# Substitutions in an antibody Fv directed at stage III sporulation protein D

Target, stage III sporulation protein D (Terrabacteria group): MRTSIVNRVLNEAYYIITTHKTIRQIAKVFNVSKSTVHKDLHERLLEIDKNLYMEVDKILKHHIEVRHLRGGEATKKKYLKLK

Starting Fv, heavy (HC) and light (LC) variable domains: VH: QVQLVQSGAEVKKPGSSVKVSCKASGGIFSSLTISWVRQAPGQGLEWMGWIIVRVGLTNYAQKFQGRVIITADESSNTAYMELNSLKSEDTAVYYCAKVHVYDDDDEKPSRDYFFDIWGQGTMVTVSS VL: DIVLTQTPLSLPVSLGDQASISCRSSQSLLDPSGVNQLHWYLQKPGQSPKLLIYKASNRFSGVPDRFSGSGSGTDFTLKISRVEAEDLGVYFCSQNLQFWLFTFGAGTKLELK

The two are predicted to dock like this:
Amino acid sequence: MRTSIVNRVLNEAYYIITTHKTIRQIAKVFNVSKSTVHKDLHERLLEIDKNLYMEVDKILKHHIEVRHLRGGEATKKKYLKLK
Amino acid sequence: QVQLVQSGAEVKKPGSSVKVSCKASGGIFSSLTISWVRQAPGQGLEWMGWIIVRVGLTNYAQKFQGRVIITADESSNTAYMELNSLKSEDTAVYYCAKVHVYDDDDEKPSRDYFFDIWGQGTMVTVSS
Amino acid sequence: DIVLTQTPLSLPVSLGDQASISCRSSQSLLDPSGVNQLHWYLQKPGQSPKLLIYKASNRFSGVPDRFSGSGSGTDFTLKISRVEAEDLGVYFCSQNLQFWLFTFGAGTKLELK
Repeated sequence: MRTSIVNRVLNEAYYIITTHKTIRQIAKVFNVSKSTVHKDLHERLLEIDKNLYMEVDKILKHHIEVRHLRGGEATKKKYLKLK
Repeated sequence: QVQLVQSGAEVKKPGSSVKVSCKASGGIFSSLTISWVRQAPGQGLEWMGWIIVRVGLTNYAQKFQGRVIITADESSNTAYMELNSLKSEDTAVYYCAKVHVYDDDDEKPSRDYFFDIWGQGTMVTVSS
Repeated sequence: DIVLTQTPLSLPVSLGDQASISCRSSQSLLDPSGVNQLHWYLQKPGQSPKLLIYKASNRFSGVPDRFSGSGSGTDFTLKISRVEAEDLGVYFCSQNLQFWLFTFGAGTKLELK
């Protein structure tokens, strides 16, 4: 794996660990596609550093879990404003 | 606002170790990233490493790898830097600093990695 | 490693002078989104360093507007339009293009003639 790819993957991992940003947001910061970020954090990171992968994986799983709560909260806020 | 207060000056003999503390107040300690930077007398700044408190993840400058241990204790809101096998060239002021790593803009996220708040410094003198 | 070269290393001035400090990087400091990851710190005598300018040109909170940063890629400049006594000290540039790797320039000492 090229050094430039290793550096990008590590920067993405540290960024998500410190900021909790989504794959879409990380793609904007690193100016790469969402599919590239997904491969970087799921496949490439596991090859580079298993401990970082596990921490990143926790965050990504949490994003999926919270996504439905955010949808529910947005709907609730809209309803309360109509009152 | 976060404030960082460090432990007092220390005098050490070559071959010993020093452990400098950095107590945070005025914020949420677990959300912090704390960096350590030293400055030998009359010299510039030298980055040593950092810790992401929430997960205990550390990274060290290559020069210090194997000699430096950075830790955090959430129960006391305190980060620590331990430097082992001290030599006279380790005589320096040691600073802890908060790394600014967060923005609130979900639509235009950015990298905000700079040292926005510094501790007062801890003088460590290594002499025979 | 990214090397930061500051010039001059010492800058003697009179109060009221304009001052200009250079920081040159061995590699471009533009991140993938086009932001320059170059920061300036001032260390006054007997004090810890303090952030002055972040991301090349943004003044940190409480920094007077006589301080300005400019430049892009590899060449950066810090300017002081009218030097005051409180501005004396050592100015450091710093880079963090990769979050896990920080480096500093050697410093520029702003001192009275």

The site was largely helical. In the starting model, CDR-H2 lay against target Tyr14, Ile17, Thr18, His20, Leu52 and Glu55. CDR-H3 stretched from Tyr15 and Thr18 across Lys21, Gln25, Lys28, Val29 and Phe30, while the LC approached Leu10, Asn11, Tyr14, Thr18 and Phe30.

All structures and binding outcomes here were computed, with no measurements behind them. Numbering is sequential along each chain, and residues without an HC or LC label belong to the target. Each mutant was built on, and compared with, the running best, initially the starting Fv.

## HC Val101Glu + HC Tyr113Arg

In CDR-H3, HC Val101 packed against Thr18, while HC Tyr113 lay on Tyr15 and hydrogen-bonded to Thr18. For this binder, the pair was predicted to hinder binding severely. The mutant had no reliable pose and was dropped. Placing charges against an uncharged patch probably cost both packing and hydration.

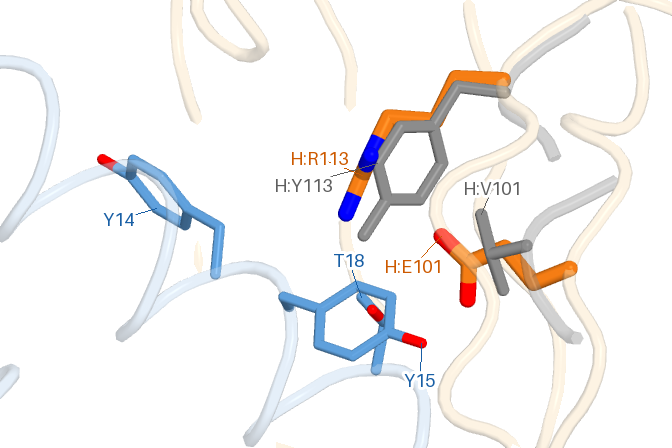
HC Val101Glu + HC Tyr113Arg overlaid on the earlier pose, with old side chains in gray, new ones in orange, and target Tyr14, Tyr15 and Thr18 in blue. Each close-up shows one of several predicted models, with close polar atoms joined by dashes; the discussion ignores those that don't recur across predictions.

## HC Asp106Asn + HC Ser110Tyr

HC Asp106 formed a salt bridge with Lys21 and hydrogen bonds with Gln25, and HC Ser110 made a backbone hydrogen bond with Tyr15. The mutant's predicted grip was far looser than before. It could not be placed with confidence and was discarded. Neutralizing the acid or crowding the loop with a ring could each have been responsible.

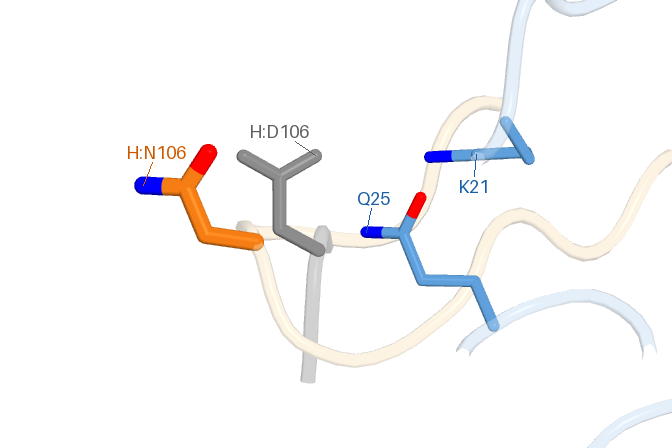
HC Asp106Asn overlaid on the earlier pose, beside Lys21 and Gln25.

## HC Pro109Ser + LC Ser33Asp

HC Pro109 rested on Lys21, Gln25 and Val29, whereas LC Ser33, in CDR-L1, only grazed Lys28 and Val29. Predicted affinity was badly compromised. No dependable complex emerged, and neither substitution was kept. Proline offers a nonpolar surface and restrains the backbone, so serine may have left the long CDR-H3 too mobile.

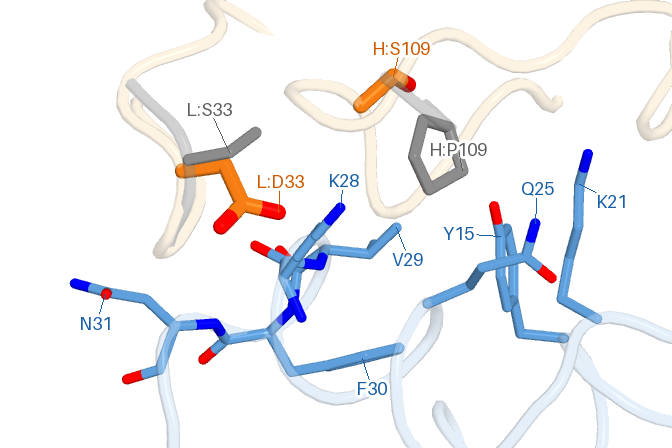
HC Pro109Ser + LC Ser33Asp overlaid on the earlier pose, near Lys21, Gln25, Lys28 and Val29.

## HC Pro109Val + HC Ser110Trp

This pair replaced the same proline and the neighboring serine that bonded to Tyr15. The change was predicted to hinder binding greatly. The pose was again uncertain, and the mutant was set aside. Valine preserved nonpolar character without proline's constraint, and tryptophan added considerable bulk, so either may have distorted the loop.

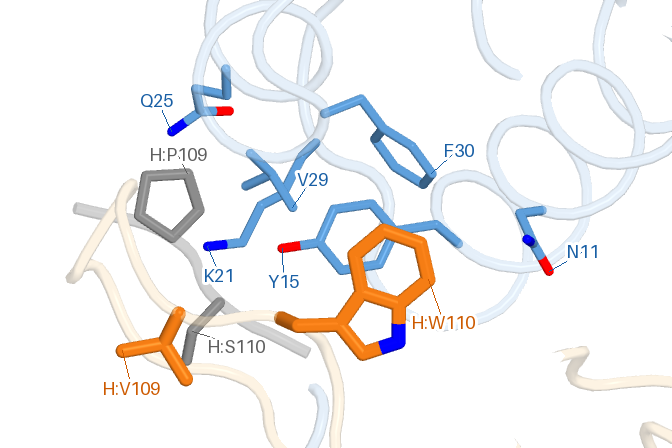
HC Pro109Val + HC Ser110Trp near Tyr15, Lys21, Gln25 and Val29.

## HC Thr33Glu + HC Asp106Leu

HC Thr33, in CDR-H1, lightly brushed Thr18, and HC Asp106 engaged Lys21 and Gln25. The modelled grip was much looser. With no trustworthy pose, the mutant was dropped. Like asparagine, leucine could not form the salt bridge, although the new charge near Thr18 was an equally plausible cause.

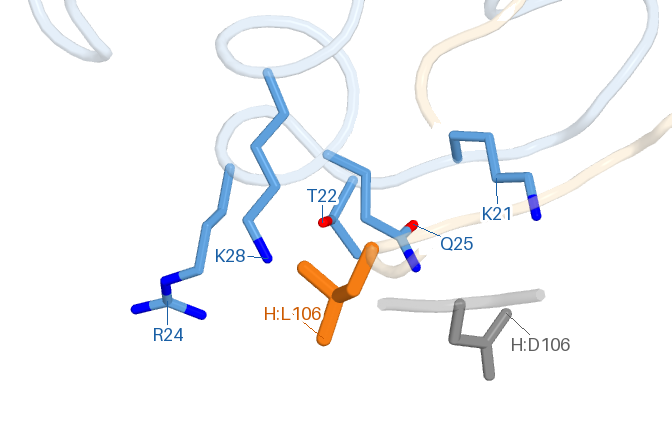
HC Asp106Leu overlaid on the earlier pose, near Lys21, Arg24, Gln25 and Lys28.

## HC Leu57Ile + HC Val101Ile

HC Leu57, in CDR-H2, packed against Tyr14 and Leu52, and HC Val101 against Thr18. Predicted affinity was improved, and this mutant became the running best.

HC Ile57 kept Leu52 but exchanged Tyr14 for Glu55, while HC Ile101 stayed on Thr18. Both substitutions preserved nonpolar character and may have refined the fit, though their contributions could not be separated.

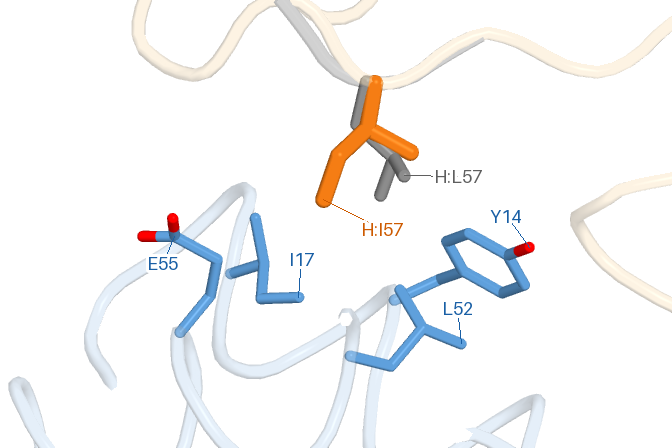
HC Leu57Ile beside Tyr14, Ile17, Leu52 and Glu55.

## HC Ile52Lys + HC Tyr113Ser

HC Ile52, in CDR-H2, covered Ile17 and Thr18, and HC Tyr113 packed on Tyr15. The pair was predicted to hinder binding and was not kept.

HC Lys52 retained Thr18 but lost Ile17, and HC Ser113 had no lasting contact. HC Ile57 regained Tyr14, but HC Asp106 lost a hydrogen bond to Gln25 and HC Arg111 left Phe30. Reduced nonpolar coverage of the helix was the likely cost.

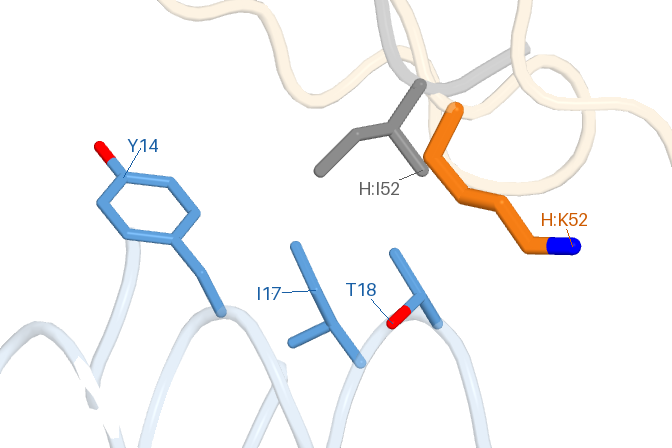
HC Ile52Lys beside Tyr14, Ile17 and Thr18.

## LC Leu30Val + LC Phe99Ile

LC Leu30 had no steady contact with the target. LC Phe99, in CDR-L3, packed on Tyr14 and made a backbone hydrogen bond with Asn11. The predicted grip was far tighter than before, making this the running best.

LC Ile99 kept that bond and packed against Asn11, Tyr14 and Tyr15, while LC Val30 remained out of contact. LC Gln98 gained a hydrogen bond to Asn11 and HC Tyr113 gained packing on Thr18, although HC Arg111 lost Phe30. A compact, branched side chain may have nestled between the tyrosines better than a ring.

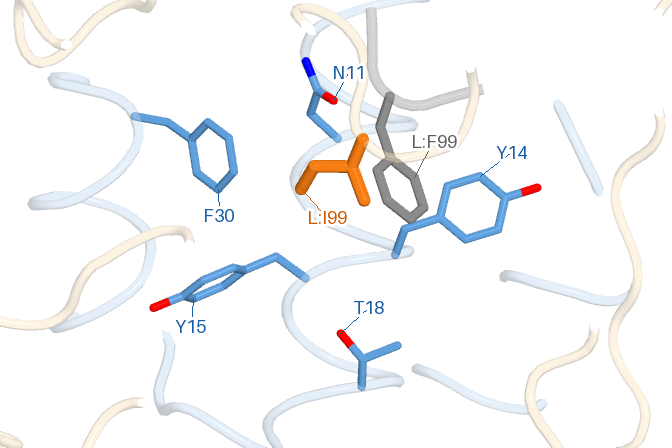
LC Phe99Ile among Asn11, Tyr14, Tyr15, Thr18 and Phe30.

## HC Tyr113Arg + LC Leu97Val

HC Tyr113 packed on Tyr15 and Thr18 and hydrogen-bonded to the latter, while LC Leu97 just skimmed Asn11. Computed affinity was severely compromised. The mutant lacked a reliable pose and was discarded. Arginine probably could not reproduce the ring's packing, though an altered CDR-L3 shape might also have contributed.

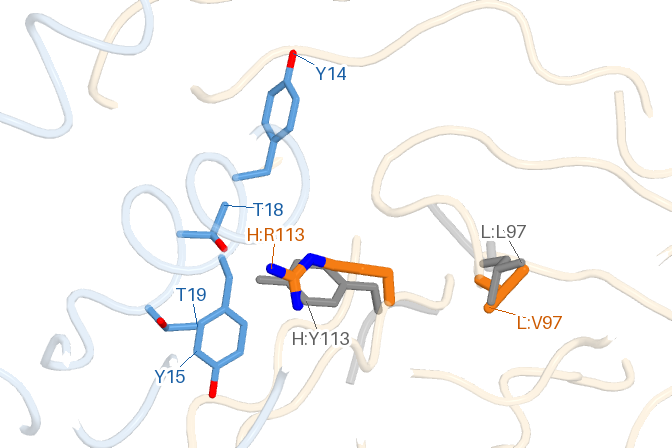
HC Tyr113Arg + LC Leu97Val overlaid on the earlier pose, with Tyr14, Tyr15, Thr18 and Thr19.

## HC Ser31Gly + HC Tyr113Arg

HC Ser31, in CDR-H1, made no sustained target contact, and HC Tyr113 engaged Tyr15 and Thr18 as before. The pair was predicted to hinder binding severely. It gave no credible pose and was dropped. HC Tyr113Arg had now fared badly with three different partners, making it the likely cause, although it was never tested alone.

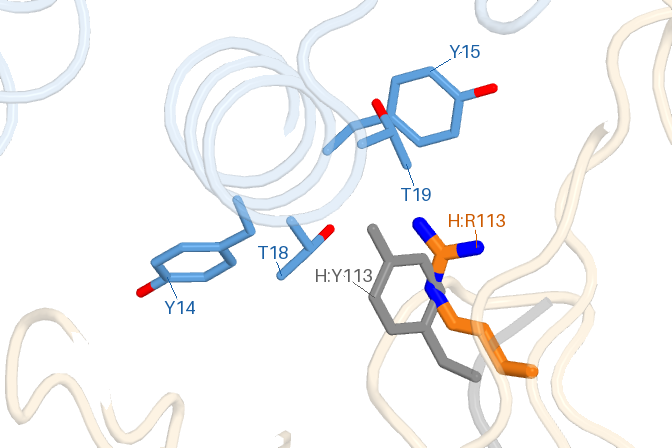
HC Tyr113Arg near Tyr14, Tyr15, Thr18 and Thr19.

## HC Arg111Tyr + HC Asp112Ala

In CDR-H3, HC Arg111 lay on Tyr15 and Val29, while HC Asp112 had no steady target contact. The mutant's modelled grip was tighter, and it became the running best.

HC Tyr111 covered Phe30 as well as Tyr15 and Val29, and HC Ala112 stayed out of contact. LC Leu97 gained a backbone hydrogen bond with Asn11, and LC Gln98 switched its bond from Asn11 to Asn7. HC Pro109 lost its packing on Gln25, and HC Ser110 its bond to Tyr15. A ring plausibly suited this hydrophobic patch better than arginine, but removing the acid may also have helped.

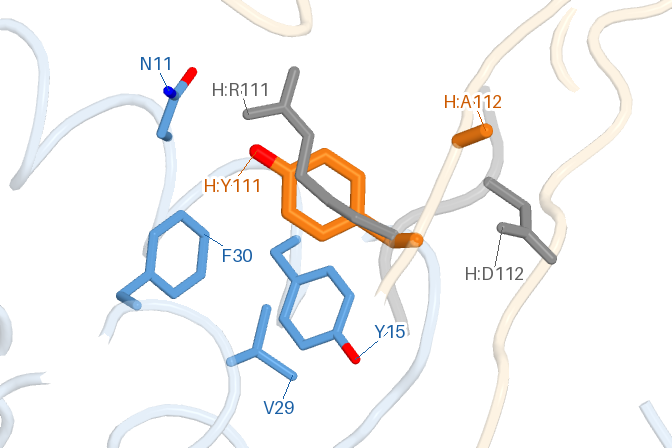
HC Arg111Tyr + HC Asp112Ala near Asn11, Tyr15, Val29 and Phe30.

## HC Ile52Asn + LC Gln98Glu

HC Ile52 packed against Tyr14, Ile17 and Thr18, while LC Gln98 touched and hydrogen-bonded to Asn7. Predicted affinity was heavily compromised, so the running best stood.

HC Asn52 retained only Ile17, and LC Glu98 kept the hydrogen bond without the packing. HC Arg54 engaged His20, but bonds from HC Asn59 to Tyr14 and LC Leu97 to Asn11 disappeared. As with lysine, a polar replacement for HC Ile52 seemed to cover the helix poorly.

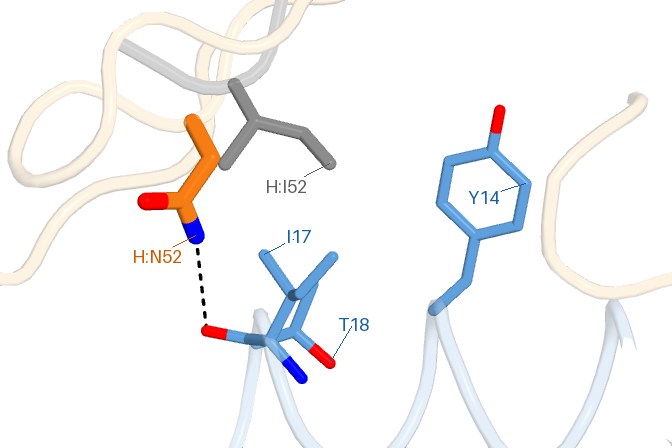
HC Ile52Asn beside Tyr14, Ile17 and Thr18.

## HC Asp103Glu + HC Tyr111Phe

HC Asp103, in CDR-H3, hydrogen-bonded to Tyr15 and formed a salt bridge with Lys21. HC Tyr111 covered Tyr15, Val29 and Phe30. The pair was predicted to be roughly binding-neutral and was not carried forward.

Both new residues reproduced those contacts, although LC Ile99 lost its packing on Tyr14. The carboxylate and the ring apparently mattered more than the acid's length or the ring's hydroxyl.

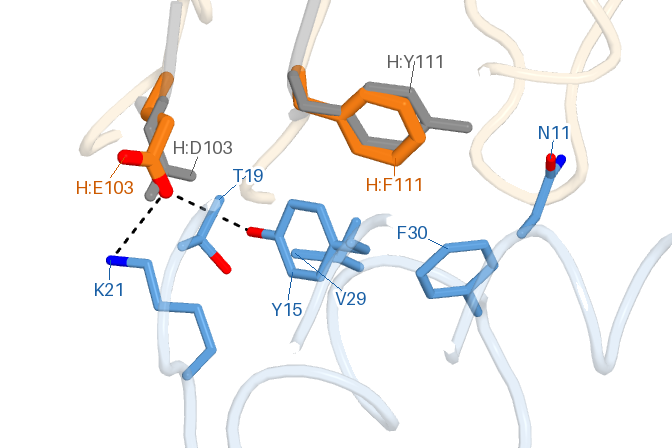
HC Asp103Glu + HC Tyr111Phe near Tyr15, Lys21, Val29 and Phe30.

## HC Arg54Gly + HC Asp103Ser

HC Arg54, in CDR-H2, made only glancing contact with His20, whereas HC Asp103 held Tyr15 and Lys21. The predicted grip was far looser. No convincing pose was found, and the mutant was dropped. Unlike glutamate, serine could not pair its charge with Lys21, though glycine may also have loosened CDR-H2.

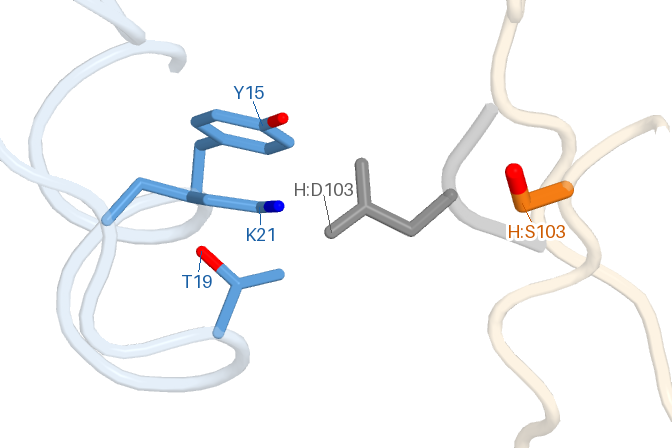
HC Asp103Ser overlaid on the earlier pose, near Tyr15, Thr19 and Lys21.

## HC His100Lys + LC Val30Leu

Neither HC His100, in CDR-H3, nor LC Val30 touched the target consistently. Predicted affinity was essentially unaltered, and the running best was retained.

The replacements also stayed out of contact. Since restoring LC Leu30 had no evident cost here, the earlier large gain more likely came from LC Phe99Ile.

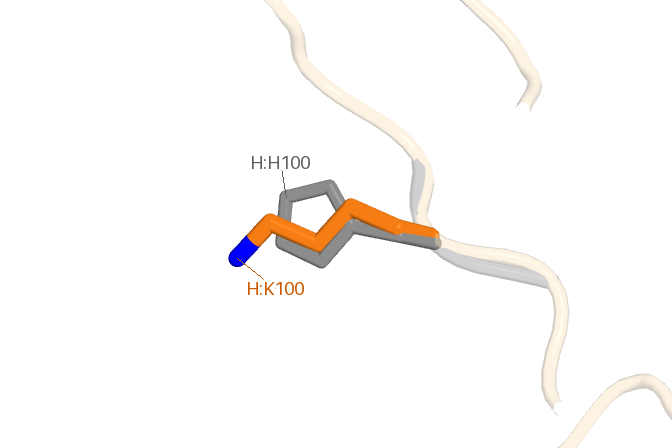
HC His100Lys, with no target residue close enough to be drawn.

## HC Val55Arg + HC Ile101Met

HC Val55, in CDR-H2, packed against Glu55, and HC Ile101 against Thr18. The pair was predicted to hinder binding and was rejected.

HC Arg55 kept its packing and added a salt bridge with Glu55, but also approached the positive charge of Lys58. HC Met101 stayed on Thr18, while HC Ile57 gained Ile17 and HC Asn59 lost its packing on Tyr14. Repulsion may have offset the salt bridge, or flexible methionine may have fitted less snugly.

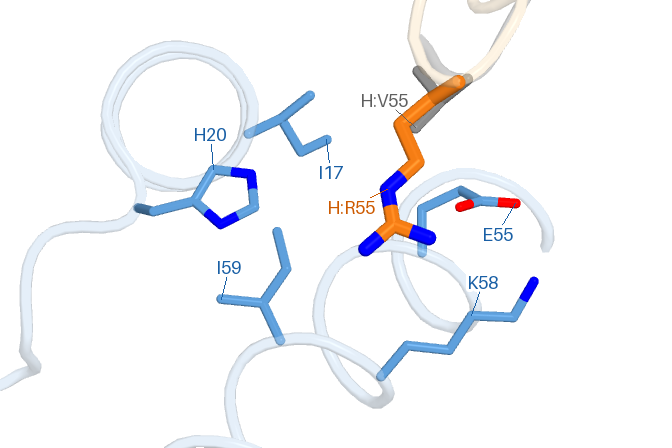
HC Val55Arg near Ile17, His20, Glu55, Lys58 and Ile59.

## HC Tyr111Ile + LC Ile99Trp

HC Tyr111 covered Tyr15, Val29 and Phe30. LC Ile99 packed on Asn11, Tyr14 and Tyr15, with a backbone hydrogen bond to Asn11. The modelled grip was looser than before, and neither substitution was kept.

HC Ile111 no longer reached Phe30. LC Trp99 picked up Phe30 but lost Tyr14, keeping its other contacts. HC Asn59 also left Tyr14, and LC Pro32 lost its backbone bond to Asn31. New contacts from HC Ile101 to Thr19 and HC Asp106 to Lys28 evidently did not compensate. The bulky indole may have shifted the Fv away from Tyr14.

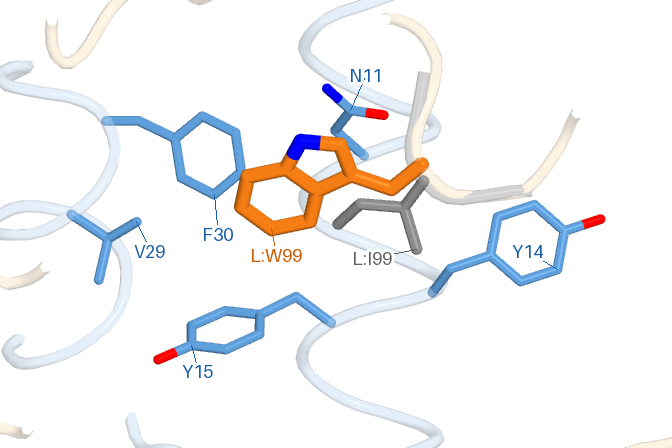
LC Ile99Trp among Asn11, Tyr14, Tyr15, Val29 and Phe30.

## The resulting design

The overall best carried HC Leu57Ile + HC Val101Ile + HC Arg111Tyr + HC Asp112Ala + LC Leu30Val + LC Phe99Ile. It was predicted to bind far better than the starting Fv, with a confidently modelled interface.

Final sequence: VH: QVQLVQSGAEVKKPGSSVKVSCKASGGIFSSLTISWVRQAPGQGLEWMGWIIVRVGITNYAQKFQGRVIITADESSNTAYMELNSLKSEDTAVYYCAKVHIYDDDDEKPSYAYFFDIWGQGTMVTVSS VL: DIVLTQTPLSLPVSLGDQASISCRSSQSLVDPSGVNQLHWYLQKPGQSPKLLIYKASNRFSGVPDRFSGSGSGTDFTLKISRVEAEDLGVYFCSQNLQIWLFTFGAGTKLELK

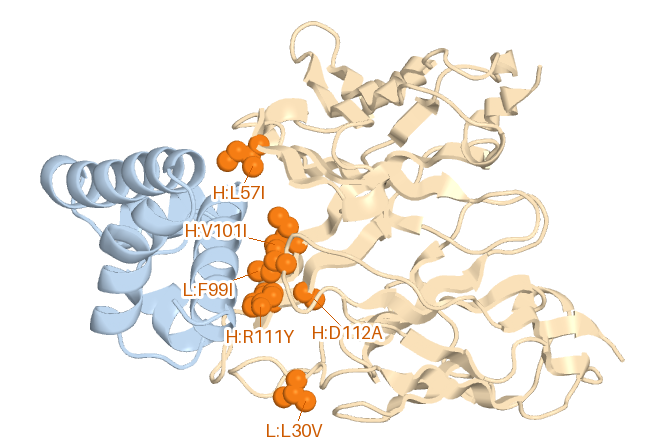
The whole final complex, with the target in pale blue, the Fv in pale orange, and side chains that differ from the start as orange spheres.

## What the predictions favor

Because substitutions came in pairs, preferences at single positions remain inferences. The predictions favored close nonpolar packing around Tyr14, Tyr15 and Thr18. Isoleucine suited HC 52, HC 101 and LC 99, with HC Trp50 and LC Trp100 also covering Tyr14. HC Val55 and HC Ile57 extended the packing to Leu52 and Glu55. Rings were favored at HC 113, where tyrosine also bonded to Thr18, and at HC 111, where tyrosine or phenylalanine covered Tyr15, Val29 and Phe30.

Polar contacts surrounded this core. Either acid at HC 103 paired with Lys21, HC Asn59 bonded to Tyr14, LC Gln98 bonded to Asn7, and the CDR-L3 backbone held Asn11.

The predictions argued against charged or small polar replacements at HC 52, HC 101 and HC 113, large rings at LC 99 or HC 110, and a positive charge near Lys58. They also favored keeping HC Pro109 and, more tentatively, HC Asp106, whose starting contacts did not persist in the final model.